Nanobody replacements against 6-carboxy-5,6,7,8-tetrahydropterin synthase

The target is 6-carboxy-5,6,7,8-tetrahydropterin synthase from Macrococcus.

Target sequence: MNPLEHIQQPQQTSYYQKDILLNLSFTFTTTNRIFFPKGKHKDLFNHNYKFDLSIKSPVDTYGLAIDFYQIERDYNEKIAPQLNAPILNESLPEMNTTVENIAYFIWEQFENILDQTSTVQTLTLYETAHHSVSLNKDMMQ

Starting nanobody, numbered sequentially along the chain: QLQLVESGGGLVQAGGSMRLSCAASRNILFYYLGWHRQAPGKQRELVAKIGLFITEYADSVKGRFTISRDNTKNTVYLQMNSLKVEDTAVYYCAARFLSEKEVYWGQGTQVTVSS

Computed backbone of the complex, before any changes:
């Protein structure tokens, strides 16, 4: 039996309704060639990336911000296939696929799929556990 | 304040080609740029959008129109091929800063496709 069957919708409808930050984490795995000056390159094979994302969202009259699961579905459908590709250099637009440029790419992708009420506030992309880059809204001005 | 100036519109026969240009008054690197159009009696609709990495097209123009940008000239282009009478509209250049929702609009340029 569902132990929550007796719970009724609350009568209270006055909530703070301030903006809030939603925090999400994502991973992707790919193979990537990174180019350096003087004809040098570095190859990362089946490399695991992680990124943390903060999104500012209003809170509605039900006490709800934008749906985490909808953001995750949109990511998995529209962004993840480009990042989880066998070879990153082939799936992304023509660019040097440095951790910096990948971070800019991810930022642009999320801003393209978010609705009018929500904005990306921060993004941290980890190339390794010890090496990461971060972007915030002011830097993207 | 960002200013956008369209050029390149005019009259063209069906099946023809035309290229629209939009010059921006400042650096466009961190802007989404795009073309919208409004036919008489219709709502303004997105035609094409370009970011640094993203390019999107309305279904009605895919394969016929190409959006591009030249960041060194602060200019966005719309190459329109295989034009149809239904492409007749006022075409507007639009820009939105990547981290913001406010849209800046040009004054528009008329494109007329005759049969």
């Amino acid at each position: 039996m569902n132990p929550l069957e007796h719970i009724q919708q609350p009568q209270q409808t006055s909530y703070y309704q301030k903006d809030i930050l939603l925090n999400l984490s994502f991973t992707f795995t790919t193979t990537n060639r990174i180019f350096f000056p003087k004809g040098k390159h570095k190859d990362l094979f089946n490399h695991n990336y992680k990124f943390d994302l903060s999104i500012k969202s209003p809170v509605d009259t039900y006490g709800l911000a934008i749906d985490f699961y909808q953001i995750e579905r949109d990511y998995n459908e529209k962004i993840a296939p480009q990042l989880n590709a066998p070879i990153l250099n082939e799936s992304l637009p023509e660019m040097n696929t440095t951790v910096e440029n990948i971070a800019y790419f991810i930022w642009e992708q999320f801003e393209n799929i978010l609705d009018q009420t929500s904005t990306v506030q921060t993004l941290t992309l980890y190339e390794t556990a010890h090496h990461s880059v971060s972007l915030n809204k002011d830097m993207m001005q | 304040q960002l200013q956008l100036v369209e050029s390149g519109g005019g009259l063209v026969q069906a099946g023809g080609s035309m290229r629209l240009s939009c010059a921006a008054s400042r650096n466009i690197l961190f802007y989404y740029l795009g073309w919208h159009r409004q036919a008489p009696g219709k709502q303004r609709e997105l035609v094409a959008k370009i970011g640094l990495f993203i390019t999107e097209y309305a279904d009605s123009v895919k394969g016929r129109f190409t959006i591009s940008r030249d960041n060194t000239k602060n200019t966005v282009y719309l190459q329109m091929n295989s034009l149809k009478v239904e492409d007749t509209a006022v075409y507007y250049c639009a820009a939105r800063f990547l981290s913001e929702k406010e849209v800046y609009w040009g004054q528009g340029t008329q494109v007329t496709v005759s049969s």

All structures and binding outcomes here are computed predictions, and experiments might show something different.

1. The first mutant makes G51R/R96Q in the binder's CDR2 and CDR3 loops. The starting design, our first incumbent, has no reliable placement on the target, so the old contacts are unknown. How does predicted affinity change?

Prediction: It falls. The mutant cannot be placed reliably either, so no contacts explain the decline.

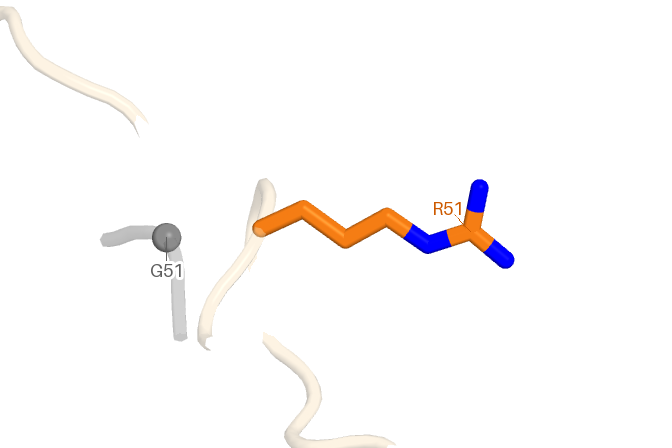
G51R, with the old binder laid onto the new pose and no target residue near enough to draw; close-ups show old side chains in gray, new ones in orange and target residues in blue. These views use one predicted model apiece and draw its polar contacts as dashes; some don't hold up in repeat predictions, and the text doesn't count them.

2. F53L/S99R alters the same two loops, again with the old contacts unknown. True or false: compared with the incumbent, predicted binding changes very little?

Prediction: False; modelled binding deteriorates. The pose remains uncertain, and the effects of losing a ring and adding a charge cannot be separated.

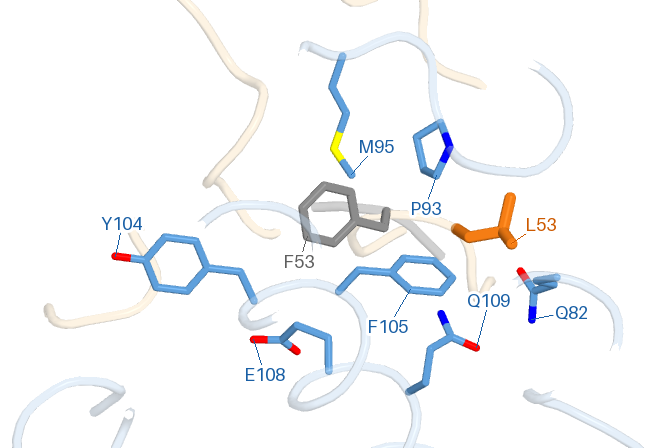
F53L among target residues including P93, M95, Y104 and F105.

3. E100T replaces a CDR3 glutamate, whose contacts are unknown, with a small neutral residue. What is your verdict: a help, a hindrance, or neither?

Prediction: A help to computed binding, and E100T is carried forward. The binder now takes a credible pose, with T100 just grazing target K137. So little contact suggests that the benefit comes from removing glutamate's charge or length.

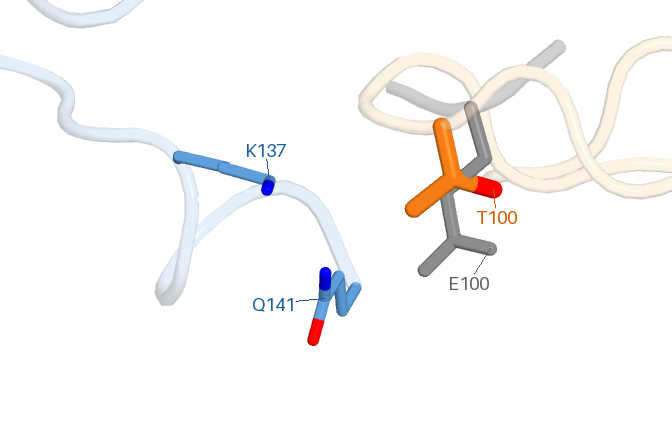
E100T near target K137 and Q141.

4. In the incumbent, F30 of CDR1 rests on target M140. I54 of CDR2 lies against target E108, Q109 and N112 and makes a backbone hydrogen bond to E108. What does F30S/I54L do to predicted affinity?

Prediction: It holds about steady, and the incumbent stays. S30 touches target Q141 and hydrogen-bonds to its backbone, while L54 keeps the old contacts except target Q109. The replacements may each matter little, or their effects may cancel.

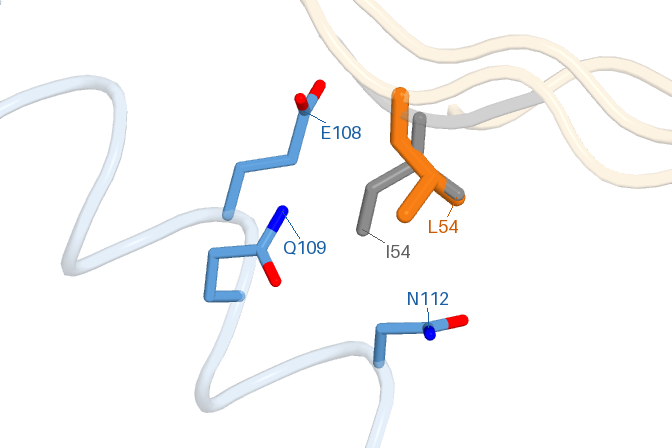
I54L beside target E108, Q109 and N112.

5. F30Y/F53W enlarges two aromatic residues. F30 touches target M140, while F53 sits against target P93, M95, Y104, F105 and E108, its backbone bonded to E108. True or false: predicted binding hardly changes?

Prediction: False; modelled binding improves, and this mutant becomes the incumbent. W53 keeps the same partners, whereas Y30 has no lasting contact. Binder R96 and L98 gain hydrogen bonds to target E111 and W107, respectively, though I54 loses its bond to target E108. The larger indole may cover the hydrophobic patch better, but neither replacement is tested alone.

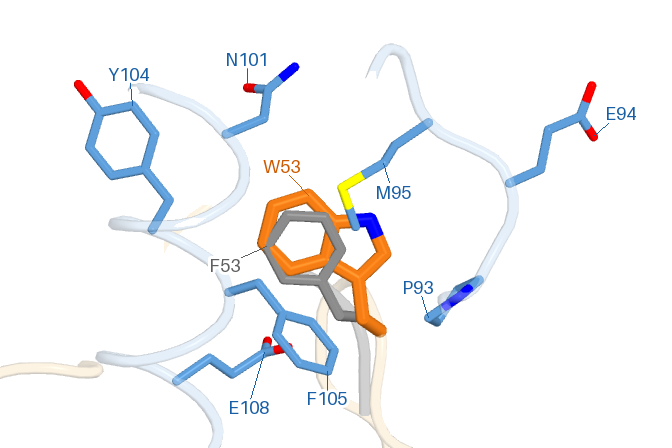
F53W with target residues including P93, M95, N101, Y104 and F105.

6. Y30F/F97S removes the hydroxyl from Y30, which has no stable partner, and the ring from CDR3's F97, which leans on target Q141. Would you call this a help, a hindrance, or neither?

Prediction: A large help to computed binding, and both replacements are kept. F30 settles against target M140 and Q141, while S97 makes no consistent contact. I54 regains its bond to target E108, and binder K101 gains one to the backbone of target E111. Phenylalanine may suit the nonpolar methionine better than tyrosine does, and serine may let CDR3 settle, but their shares are unknown.

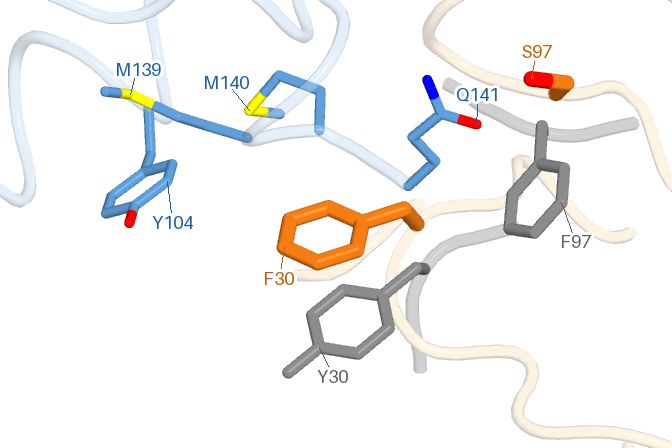
Y30F/F97S with target Y104, M139, M140 and Q141.

7. F30L/E56T changes the ring lying on target M140 and Q141, along with a CDR2 glutamate that hydrogen-bonds to target N112. What happens to predicted affinity?

Prediction: It falls sharply. L30 reaches the same partners, but T56 loses the bond, and binder R96 and L98 lose contacts with target E111. Threonine is probably too short to stand in for glutamate, and leucine may fit less well than a flat ring; either could contribute.

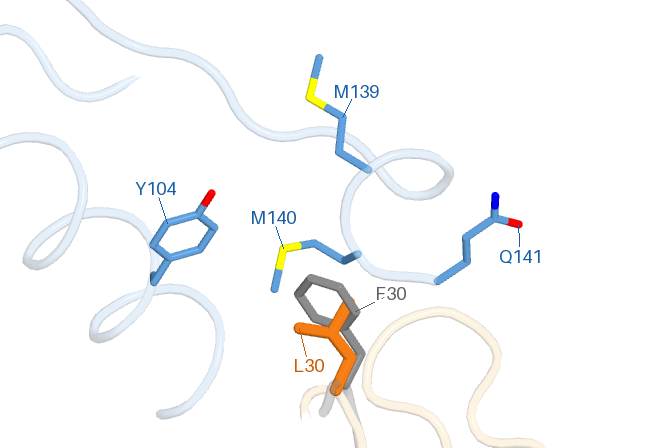
F30L near target Y104, M139, M140 and Q141.

8. Y32 in CDR1 lies against target E108 and N112 and hydrogen-bonds to the E108 backbone. True or false: Y32I leaves predicted binding much as it is?

Prediction: False; modelled binding improves, and Y32I joins the incumbent. I32 touches only target N112, which binder I54 now contacts again. The smaller side chain may let CDR2 sit more snugly against the target helix, outweighing the lost hydrogen bond.

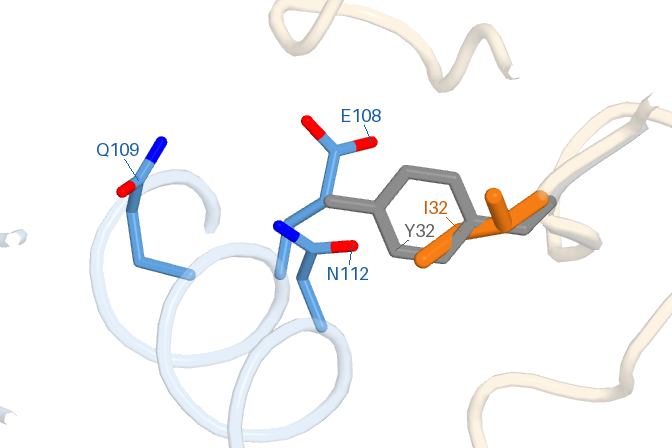
Y32I beside target E108, Q109 and N112.

9. F30S, now on its own, puts a small polar residue in place of the ring against target M140 and Q141. Is it a help, a hindrance, or neither?

Prediction: A hindrance to computed binding. S30 hydrogen-bonds to the backbone of target Q141, but the ring's packing disappears, as does the bond from I54 to target E108. An exposed hydrogen bond, competing with water, probably cannot repay those losses. The neutral result for mutant 4 came with I54L and in an earlier background.

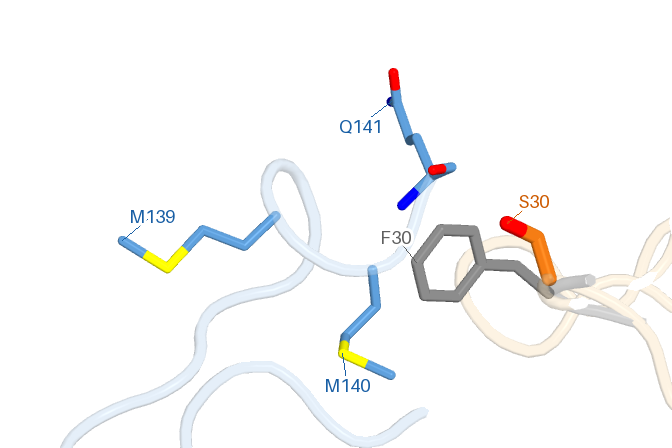
F30S near target M139, M140 and Q141.

10. K49 in CDR2 hydrogen-bonds to target N112, and S99 in CDR3 nestles against target K137 and M140. How does predicted affinity respond to K49R/S99R?

Prediction: It falls. R49 keeps the bond, and R99 keeps both partners while adding target Q141, so the contacts do not explain the loss. A bulky positive side chain beside target K137 is one possible cost.

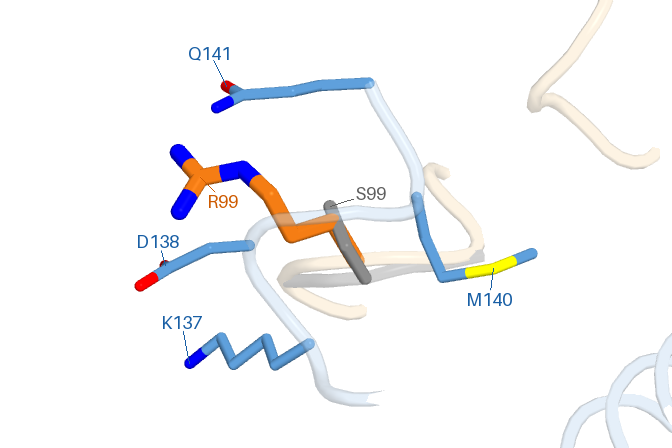
S99R with target K137, D138, M140 and Q141.

11. F30L/S99E alters two residues that share target M140, with F30 also touching target Q141 and S99 target K137. True or false: predicted binding stays close to the incumbent's?

Prediction: False; modelled binding deteriorates greatly. L30 retains its partners. E99 makes a backbone hydrogen bond to target K137 and trades M140 for Q141, while binder L98 and K101 lose hydrogen bonds to target W107 and E111, respectively. Glutamate may shift CDR3 despite its attraction to lysine, although F30L, also present in mutant 7, could be responsible.

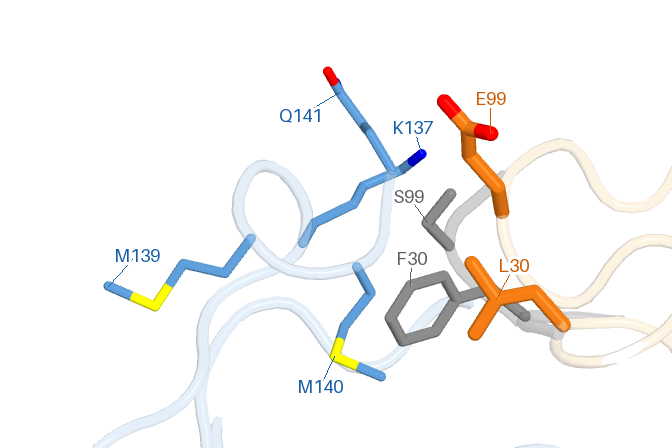
F30L/S99E with target K137, M139, M140 and Q141.

12. G51Y/L52R changes neighbors in CDR2. G51 only brushes target E108, and the L52 backbone hydrogen-bonds to it. What is your verdict: help, hindrance, or neither?

Prediction: A severe hindrance to computed binding. The mutant has no dependable pose from which to read contacts. Tyrosine may crowd the loop or disfavor a bend that glycine allows, though the arginine could also be at fault.

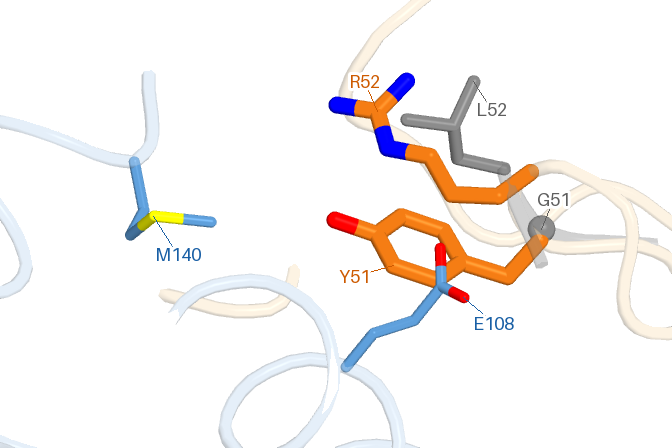
G51Y/L52R laid onto the incumbent's pose, with target E108 and M140.

13. F30 lies on target M140 and Q141. W53 covers target P93, M95, N101, Y104 and F105, with its backbone bonded to target E108. What change in predicted affinity follows F30G/W53F?

Prediction: It falls. G30 scarcely reaches target M140. F53 keeps the backbone bond and rests against target E108, but gives up P93 and N101. Less buried surface at either position is a plausible cause.

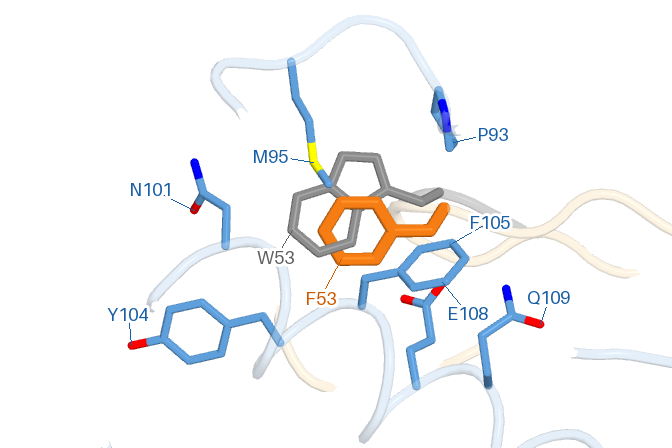
W53F among target residues including P93, M95, N101, Y104 and F105.

14. G51R/W53R puts arginine in place of both the glycine skimming target E108 and the tryptophan on the patch around target Y104 and F105. True or false: this makes little difference to predicted binding?

Prediction: False; modelled binding deteriorates steeply, and the pose becomes uncertain. A charged group at position 53 would suit that largely nonpolar patch poorly, and position 51 may lack room for arginine, even with a target glutamate nearby.

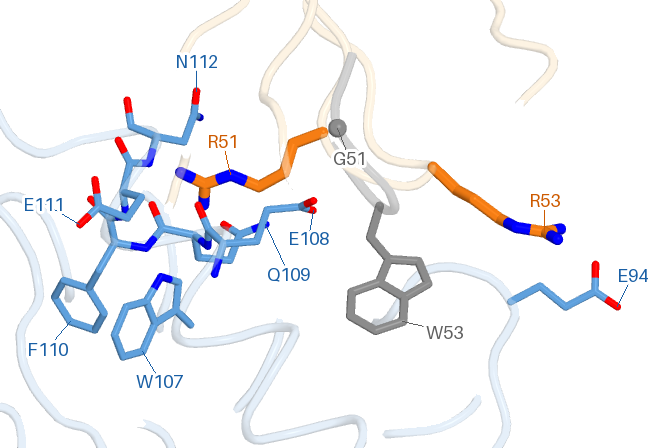
G51R/W53R laid onto the incumbent's pose, with target residues including E94, W107, E108 and E111.

15. G51V/K101V replaces the glycine near target E108 and a CDR3 lysine. That lysine forms a salt bridge with target E111, hydrogen-bonds to the backbones of target E111 and L114, and lies against target E111 and T119. Is the pair a help, a hindrance, or neither?

Prediction: A major hindrance to computed binding, leaving no trustworthy pose. Valine cannot reproduce lysine's polar contacts, and its branching may strain CDR2 at position 51. Either could account for the drop.

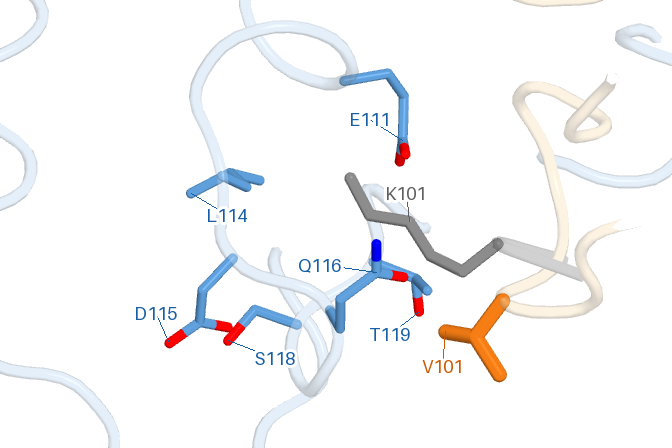
K101V laid onto the incumbent's pose, with target residues including E111, L114 and T119.

The best design overall is mutant 8, which carries Y32I/F53W/F97S/E100T and is predicted to bind far better than the start.

Final sequence: QLQLVESGGGLVQAGGSMRLSCAASRNILFYILGWHRQAPGKQRELVAKIGLWITEYADSVKGRFTISRDNTKNTVYLQMNSLKVEDTAVYYCAARSLSTKEVYWGQGTQVTVSS

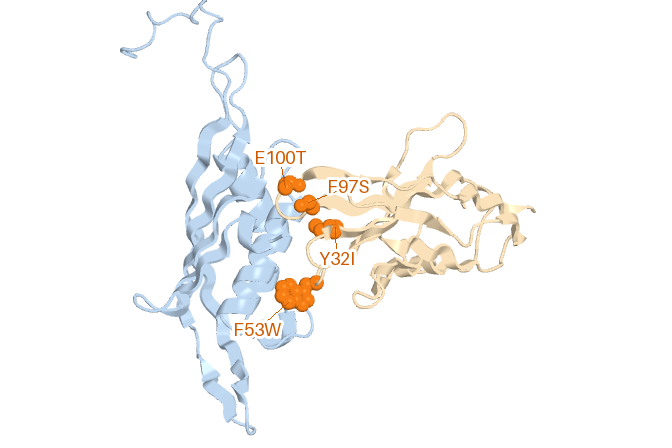
The final complex, with the target pale blue, the binder pale orange and side chains that differ from the start as orange spheres.

The predictions favor a binder that grips the target helix around E108, E111 and N112. The backbone of binder residues 52 to 54 hydrogen-bonds to target E108, and that of L98 to target W107. Long polar side chains, K49 and E56, reach target N112, while binder K101 supplies a positive charge for target E111. Aromatic residues cover the nearby nonpolar surfaces: W53 on the patch around target M95, Y104 and F105, and F30 on target M140.

Elsewhere the predictions favor modest size: isoleucine over tyrosine at binder position 32 and threonine over glutamate at 100. These preferences, and phenylalanine over serine at 30, rest on single replacements. The support for G51, W53, S97 and S99 comes from paired replacements and is less certain. With that caution, the predictions argue against adding a side chain at 51, removing the ring at 30 or 53, putting a long charged residue at 99, or swapping E56 or K101 for a short neutral one.